Q: An aspartate in a helix near the end of the target chain sits at the heart of this site. The target is allophanate hydrolase from Actinomycetes, possibly just one domain, and the binder is a nanobody.

Target: MRNGVQITSQGDAAVRVRFTGGGTEERWQDVRRLVSRLEELRLPAISGVAATYDSALVEFDSLSVRLEDLESLLRYALARDTRTAATADREPRRFRVPVRYGGEPGPDLGMVADHFGETEEDLIALHSARWYLVRCFGAPAASPMMDGLRDGVSVPRRGDPRVRVPEGSVAVAGVQSLIYSVPAPAGWRLIGRTPAVLVSTRHDEVCAYRPGDLLSYFPIGDGDWASYEGLTMEDFRV

Starting binder: QVQLVESGGGLVQPGRSLRLSCAASGYVSGIGFMAWYRQAPGKQRELVASISRSGSTYYADSVKGRFTISRDNGKNTVYLQMNSLKPEDTAVYYCNVPHLEYWGQGTQVTVSS

Backbone model:
Amino acid sequence: MRNGVQITSQGDAAVRVRFTGGGTEERWQDVRRLVSRLEELRLPAISGVAATYDSALVEFDSLSVRLEDLESLLRYALARDTRTAATADREPRRFRVPVRYGGEPGPDLGMVADHFGETEEDLIALHSARWYLVRCFGAPAASPMMDGLRDGVSVPRRGDPRVRVPEGSVAVAGVQSLIYSVPAPAGWRLIGRTPAVLVSTRHDEVCAYRPGDLLSYFPIGDGDWASYEGLTMEDFRV
Amino acid sequence: QVQLVESGGGLVQPGRSLRLSCAASGYVSGIGFMAWYRQAPGKQRELVASISRSGSTYYADSVKGRFTISRDNGKNTVYLQMNSLKPEDTAVYYCNVPHLEYWGQGTQVTVSS
């Protein structure tokens, strides 16, 4: 069942594990299983794991572990598909995030509403009424890329990406939603912005959410913005 | 599920103090961000004060220096200490957990000589 696996070195201190077999959902589940298994093993030589939809980048201490030994460990982890590993995953966390929709924070709201055949108010209701599944983190810095926007209507990306959008910009493309956790270039359509802090160095846990967690949104007005500034995702946990 | 119960309102003279309480129940992950709002007759509901899970606070300009928000996480309760009350503070005060769309029933505060 795991025939479509490629393990390649990425410089001196990382390898990439890419899943090419099966469909998109199956590959994503394979990535999640690998990440979960590596977390269970808690190997000192592994310094980080960064997952996408279909791959994981595994960073390691090359002074402690040879590349060949790491590859063997990864193949062992991939071969072990135990019921215990699957049942050891933590319960999904749920967060509801404040969003100022439209205006300067959401300059593309009208375009997206037109694309859906909705008013802006109805698009806000649609976008904010749903739970979004965090699939992976986009660059830079743990921006959650999430499925859950309306099926059957694909939002086109910009042909001319913005050079830089503010931290907390809420965006949509395809059937996905994203929050830019830090300032970034952006080709996605901006529909709002959150004052919530997604990634914080002030806490033990830099990022409170991870792939498999659920996010939802709630609209706020301009008058409420200041009361939310500086609050972290833990403050919005359900 | 989640229930919010306000208490501590009443009729007081200008310059006096009141302490409002908001007790929360049914909150699985513990109390996160909570806020006090108020609504005077004929006016829109306005934010008064808020407090984060870690205790960081925000105050509207109209109450800054007179009101103090605090929390007791062991009791899942948020307090609003209202000092130096003015007739303009007369309103129904509501506690709210904004990300859960839950509001209490409100408690009346009347400041009148």
């Amino acid at each position: 069942m795991r025939n479509g696996v490629q393990i390649t070195s990425q410089g001196d201190a990382a390898v990439r594990v890419r899943f090419t077999g099966g469909g998109t959902e199956e590959r994503w589940q394979d990535v999640r299983r690998l990440v979960s298994r590596l977390e269970e093993l808690r190997l000192p030589a592994i310094s980080g794991v960064a997952a996408t939809y279909d791959s994981a980048l595994v960073e390691f201490d090359s002074l402690s572990v040879r590349l060949e030994d790491l590859e063997s460990l990864l193949r062992y982890a991939l071969a072990r598909d135990t019921r215990t590993a699957a049942t050891a995953d933590r319960e999904p966390r749920r967060f509801r995030v404040p969003v100022r929709y439209g205006g300067e924070p959401g300059p593309d709201l009208g375009m997206v509403a037109d694309h859906f055949g909705e008013t802006e108010e109805d698009l806000i209701a649609l976008h904010s009424a749903r739970w979004y599944l965090v699939r992976c983190f986009g660059a830079p810095a743990a921006s959650p890329m999430m499925d859950g926007l309306r099926d059957g209507v694909s939002v086109p990306r910009r042909g001319d990406p913005r050079v830089r959008v503010p931290e907390g910009s809420v965006a949509v493309a395809g059937v996905q939603s994203l929050i830019y956790s830090v300032p970034a270039p952006a080709g996605w359509r901006l529909i709002g912005r959150t004052p919530a802090v997604l990634v914080s160095t002030r806490h033990d846990e830099v990022c409170a959410y991870r792939p498999g967690d659920l996010l939802s949104y709630f609209p706020i007005g301009d008058g409420d913005w200041a009361s939310y500034e500086g609050l972290t995702m833990e403050d919005f946990r359900v | 599920q989640v229930q919010l119960v306000e208490s501590g309102g009443g009729l007081v003279q200008p310059g006096r103090s009141l302490r409002l309480s908001c007790a929360a129940s049914g909150y699985v992950s513990g109390i996160g961000f909570m806020a006090w709002y108020r609504q005077a007759p004929g006016k829109q509901r306005e934010l008064v004060a808020s407090i984060s899970r870690s205790g960081s606070t925000y105050y509207a300009d109209s109450v800054k220096g007179r009101f103090t928000i605090s929390r007791d996480n062991g009791k899942n309760t948020v307090y609003l200490q209202m000092n130096s009350l003015k007739p303009e503070d007369t309103a129904v005060y509501y506690c709210n957990v904004p990300h859960l769309e839950y509001w209490g029933q409100g408690t009346q505060v009347t400041v009148s000589s």

How does the binder meet that aspartate?

A: Every structure and binding effect here is inferred by computation, not observed. Numbered sequentially along each chain, with no antibody scheme, the aspartate is target D235. Binder F33 in CDR1 and R53 in CDR2 hydrogen-bond to it, while CDR3 reaches target R96, F218 and V238. Each candidate is built from and compared with the reference, the best design so far.

Q: Any binding penalty from F to A at position 33 with R to K at position 53?

A: Yes, a large predicted penalty. Binder F33 rests against target Y228, L231 and D235, and binder R53 hydrogen-bonds to the backbone of target E234. The candidate has no reliable placement. Alanine removes the ring and lysine offers fewer hydrogen-bond donors, so either could be responsible.

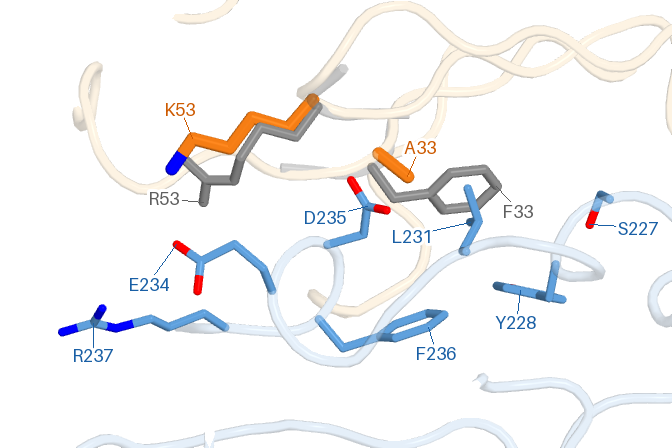
F to A at position 33 and R to K at position 53, with old side chains gray, new ones orange, and target residues including Y228, E234 and D235 blue. Throughout, dashed lines are the polar contacts of just the one model drawn; the text counts only contacts that most of the models share.

Q: Is R to Y at position 53, alone, an improvement over the reference?

A: No, it's predicted to be a big step backward. Arginine's bond to the target E234 backbone gives way to an uncertain arrangement. A stiff ring probably cannot imitate that long, flexible donor.

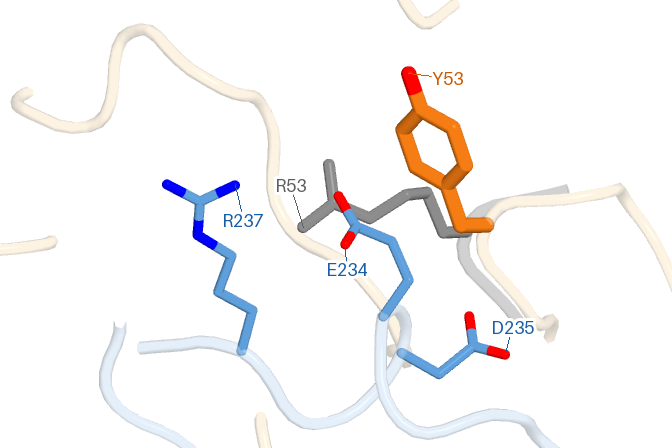
R to Y at position 53, beside target E234, D235 and R237.

Q: I'm thinking about F to R at position 33. Worth it?

A: Probably not; binding is predicted to fall sharply. No convincing complex emerges. Target Y228 and L231 give phenylalanine a largely nonpolar seat, which likely suits a charged group poorly.

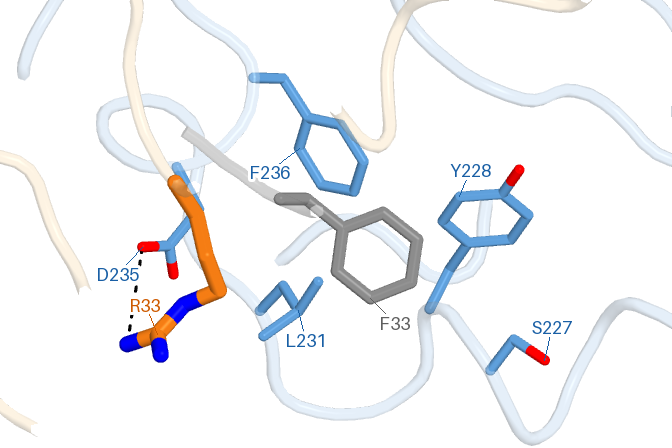
F to R at position 33, facing target Y228, L231 and D235.

Q: Does L to V at position 100 push affinity up or down?

A: Far down, in the prediction. Binder L100 lies against target V238, and with valine the binder's placement is unresolved. Both are hydrophobic, but valine is shorter and branches nearer the backbone, so reach may matter.

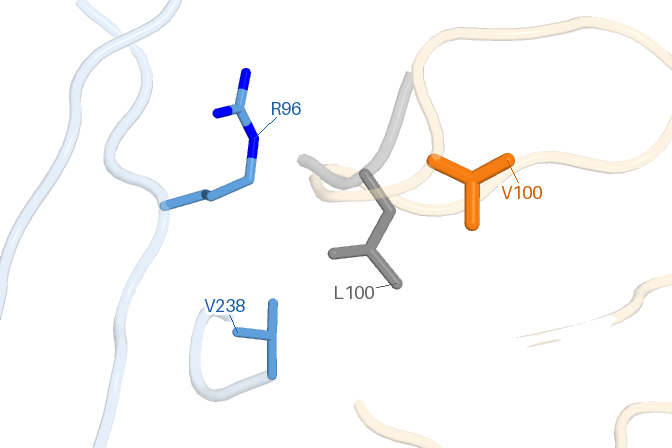
L to V at position 100, with target R96 and V238.

Q: Suppose the edits are Y to E at position 27 and F to K at position 33. An upgrade?

A: No, a severe downgrade is expected. Binder Y27 only grazes target R237, whereas binder F33 is well packed, and neither replacement can be placed reliably. A charge at 33 is again suspect, though its share is not isolated.

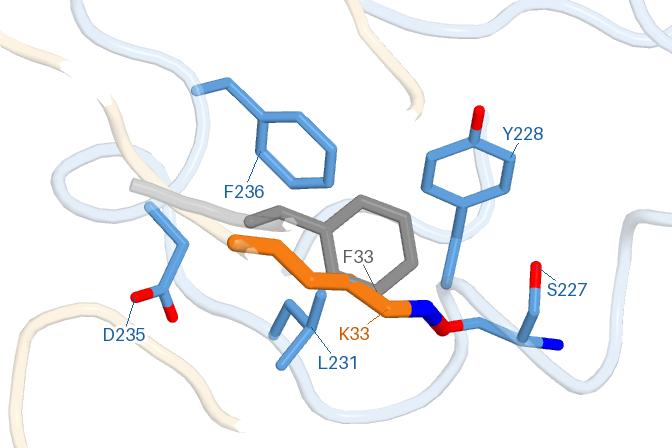
F to K at position 33, near target Y228, L231 and D235.

Q: Explain what G to S at position 32 with E to D at position 101 does to binding.

A: It impairs predicted binding. Binder G32 brushes target D235, and binder E101 forms a salt bridge with target R96. The new contacts are uncertain. Serine might restrict CDR1, or the shorter acid might sit awkwardly.

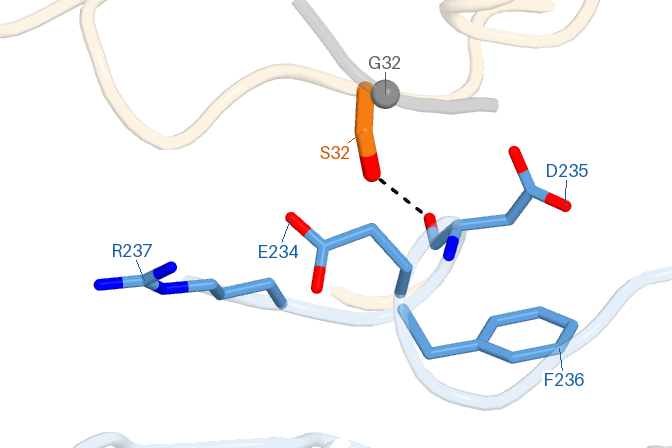
G to S at position 32, alongside target E234 through R237.

Q: Any penalty from S to Y at position 29 with S to K at position 56?

A: None; it's a predicted bonus, and this candidate becomes the reference. Binder S29 scarcely reaches target V238, and binder S56 has no lasting partner. Now the tyrosine leans on target R237 and hydrogen-bonds to target E234, while the lysine bonds to the backbone of target E229. Longer side chains seem to bridge gaps at the rim, though neither edit can take sole credit.

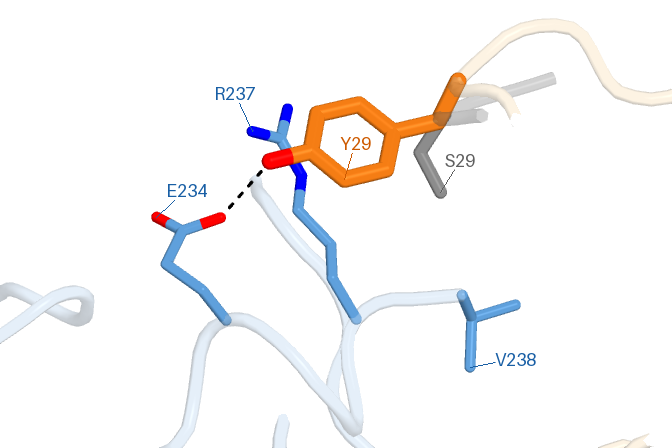
S to Y at position 29, with target E234, R237 and V238.

Q: Is G to D at position 32 with F to V at position 33 an improvement on that new reference?

A: No, it's modelled as a major step backward, with no dependable binding geometry. Aspartate may be repelled by target D235, which the glycine just skims, and valine may be too small to span target Y228 and L231.

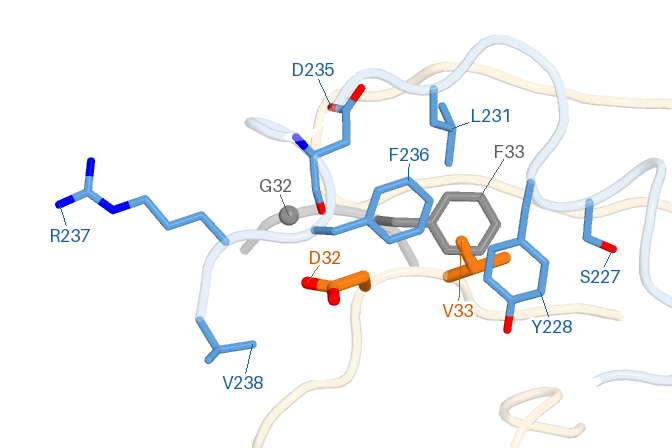
G to D at position 32 and F to V at position 33, near target Y228, L231 and D235.

Q: What about F to H at position 33? Worth it?

A: Probably, yes. A gain in binding is predicted, and H33 joins the reference. Histidine keeps the packing against target Y228, L231 and D235 and the backbone-to-backbone bond with D235. Its backbone also makes a further hydrogen bond to that aspartate. A smaller, more polar ring plausibly settles better beside the acid while still offering a flat face.

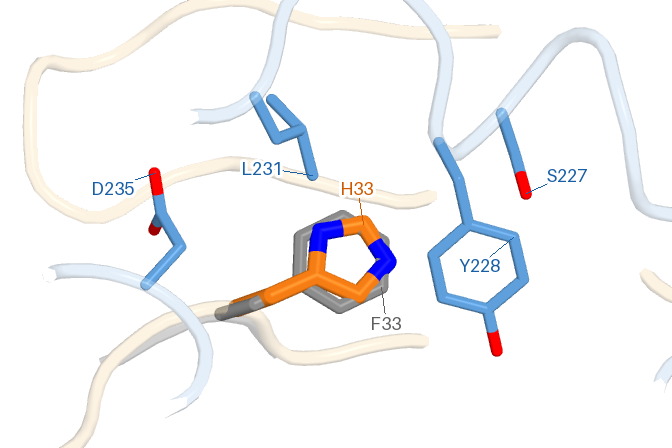
F to H at position 33, facing target Y228, L231 and D235.

Q: Which way does affinity go with G to Y at position 32 and Y to V at position 58?

A: Steeply down, by prediction. Binder Y58 covers target A226 and S227 in the reference, but the candidate finds no clear fit. Valine may lose that coverage, or tyrosine may crowd the space at 32.

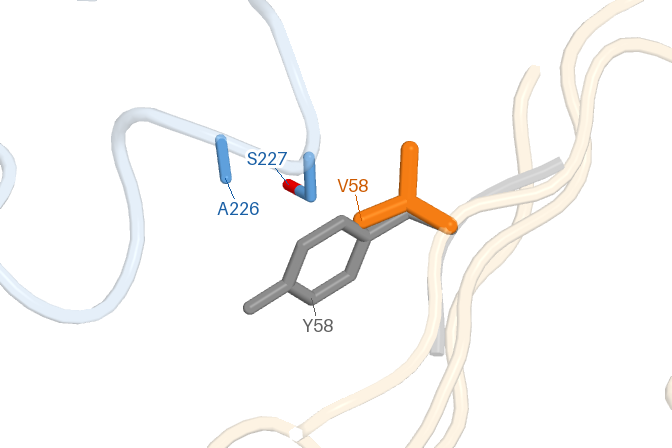
Y to V at position 58, beside target A226 and S227.

Q: Suppose someone makes the edit H to L at position 33. Would that be an upgrade?

A: No, a predicted downgrade. Leucine still touches target Y228 and L231 but loses the packing and hydrogen bonds with target D235. Binder Y37 also loses a hydrogen bond to target D224, and binder P98 its contact with target F218. Hydrophobicity alone appears insufficient.

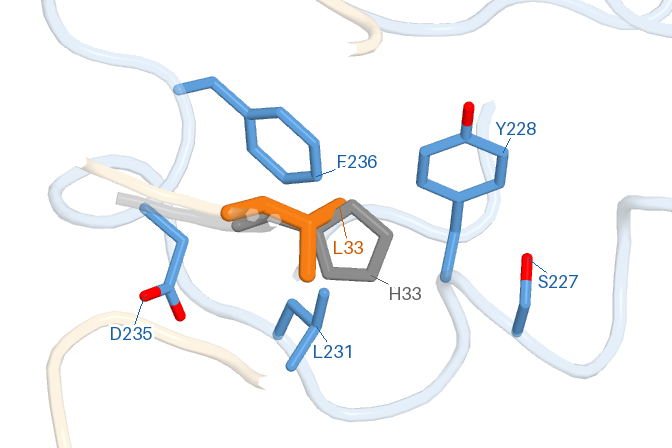
H to L at position 33, with target Y228, L231 and D235.

Q: Explain the effect of S to D at position 52 with K to N at position 56.

A: It greatly impairs modelled binding and leaves the complex poorly defined. Binder S52 lightly touches target L231 and D235, probably poor neighbours for another acid. Asparagine may also fall short of the target E229 backbone that lysine reaches.

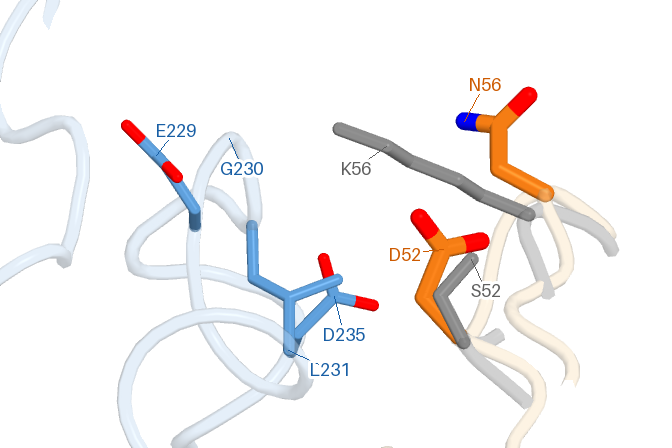
S to D at position 52 and K to N at position 56, near target E229, L231 and D235.

Q: Any binding penalty from S to K at position 50?

A: Yes, a heavy one is predicted. Binder S50 just meets target S227, and lysine yields no trustworthy arrangement. There may be no room here for a long, charged side chain.

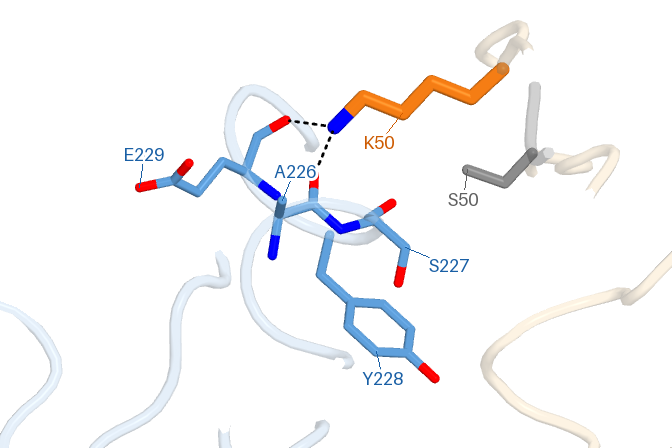
S to K at position 50, alongside target A226 through E229.

Q: Does G to T at position 30 with E to G at position 101 improve on the reference?

A: Yes, it's a predicted improvement, and both edits carry forward. Position 30 has no stable target contact before or after, and glycine at 101 gives up the salt bridge to target R96, so direct contacts don't explain it. Elsewhere, binder S52 now nestles against target L231 and binder H99 bonds to the backbone of target D235, suggesting that the loops resettle.

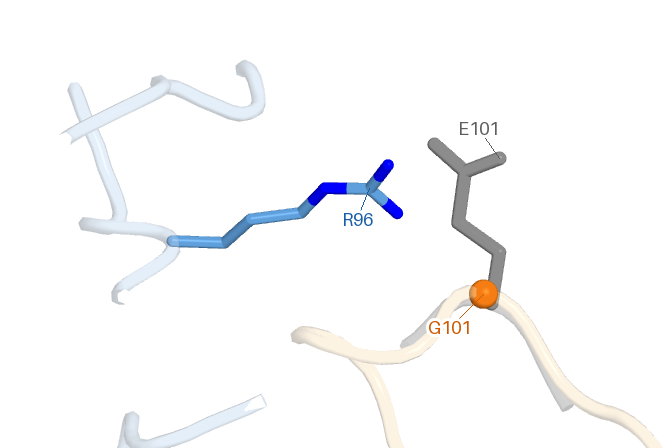
E to G at position 101, with target R96.

Q: I'm considering H to N at position 33 with H to E at position 99. Worth it?

A: Probably not; predicted binding drops a long way. Binder N33 keeps only target Y228. Binder E99 stays against target R96 and F218 but loses target F236 and the bonds to the D235 and R237 backbones. Binder R53 and S54 find new hydrogen bonds, but R53 comes close to the like charge of target R237, and binder Y27 and P98 lose packing.

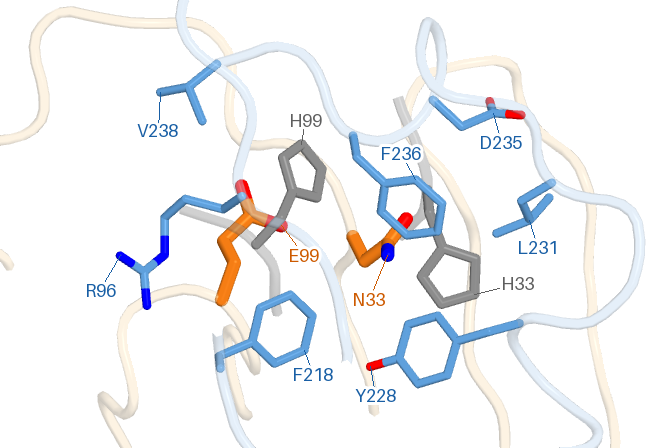
H to N at position 33 and H to E at position 99, among target R96, Y228, D235 and F236.

Q: Do P to F at position 98 and H to L at position 99 move affinity up or down?

A: Down substantially, as computed, with no credible placement. Binder P98 fits against target F218 and Y228 and probably stiffens CDR3. Phenylalanine may be too bulky there, and leucine cannot make histidine's side-chain hydrogen bonds.

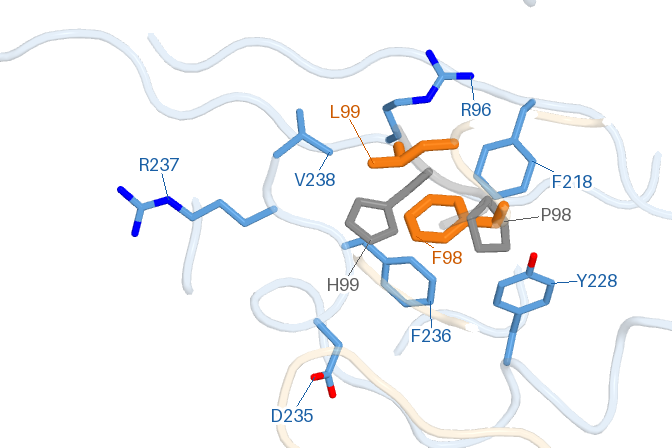
P to F at position 98 and H to L at position 99, near target F218, Y228 and F236.

Q: Suppose it's P to I at position 98 and H to Y at position 99. An upgrade?

A: No, a large predicted downgrade. Isoleucine keeps proline's partners and adds target F236. Tyrosine, however, lies against target R96 and V238, without histidine's aromatic neighbours or hydrogen bonds, and binder L100 loses target V238. The larger ring may displace its neighbour, though the edits aren't separated.

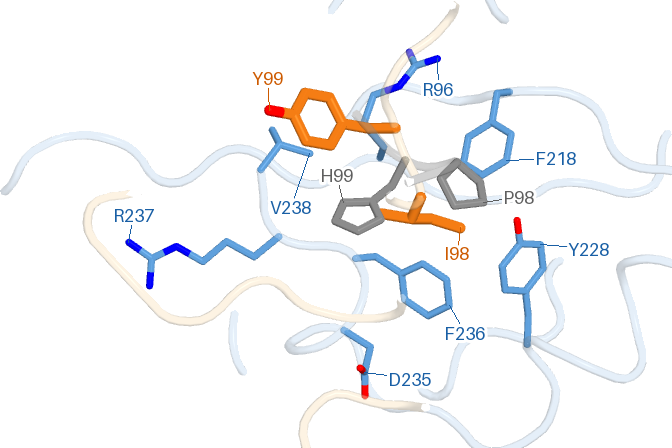
P to I at position 98 and H to Y at position 99, with target R96, F218, F236 and V238.

Q: Which design comes out best overall?

A: The one with S to Y at position 29, G to T at position 30, F to H at position 33, S to K at position 56 and E to G at position 101. It is predicted to bind far better than the start, with moderate confidence in its interface.

Final binder: QVQLVESGGGLVQPGRSLRLSCAASGYVYTIGHMAWYRQAPGKQRELVASISRSGKTYYADSVKGRFTISRDNGKNTVYLQMNSLKPEDTAVYYCNVPHLGYWGQGTQVTVSS

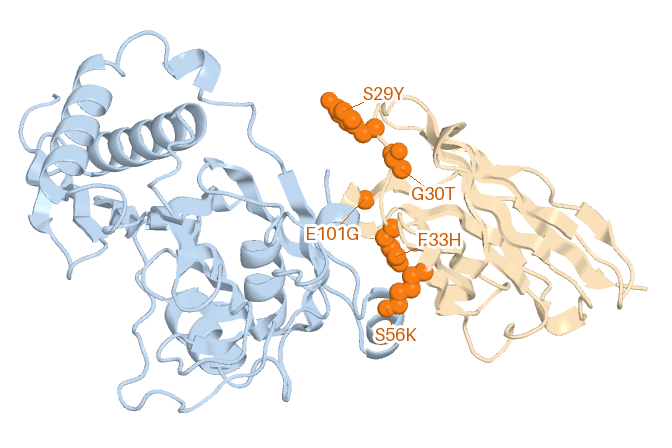
The whole final complex, with the target pale blue, the binder pale orange and side chains that differ from the start as orange spheres.

Q: So what does this target want from a binder?

A: The predictions favor a flat ring at binder position 33, preferably histidine, against target Y228, L231 and D235. In CDR3 they favor compact P98 on target F218 and Y228, H99 combining aromatic packing with bonds to the target backbone, and L100 reaching target V238.

Around that core, they favor binder R53 beside target D235, binder K56 reaching target E229, and binder tyrosines at 27, 37 and 58 meeting target V238, D224 and S227 respectively. Binder Y29's role is less clear, since its contacts don't persist in the final model, and the salt bridge to target R96 appears dispensable.

They disfavor arginine or leucine at 33, tyrosine at 53, lysine at 50 and valine at 100. More tentatively, since the evidence comes from paired edits, they argue against enlarging binder G32, placing an acid at 52, shrinking Y58, or replacing P98 and H99.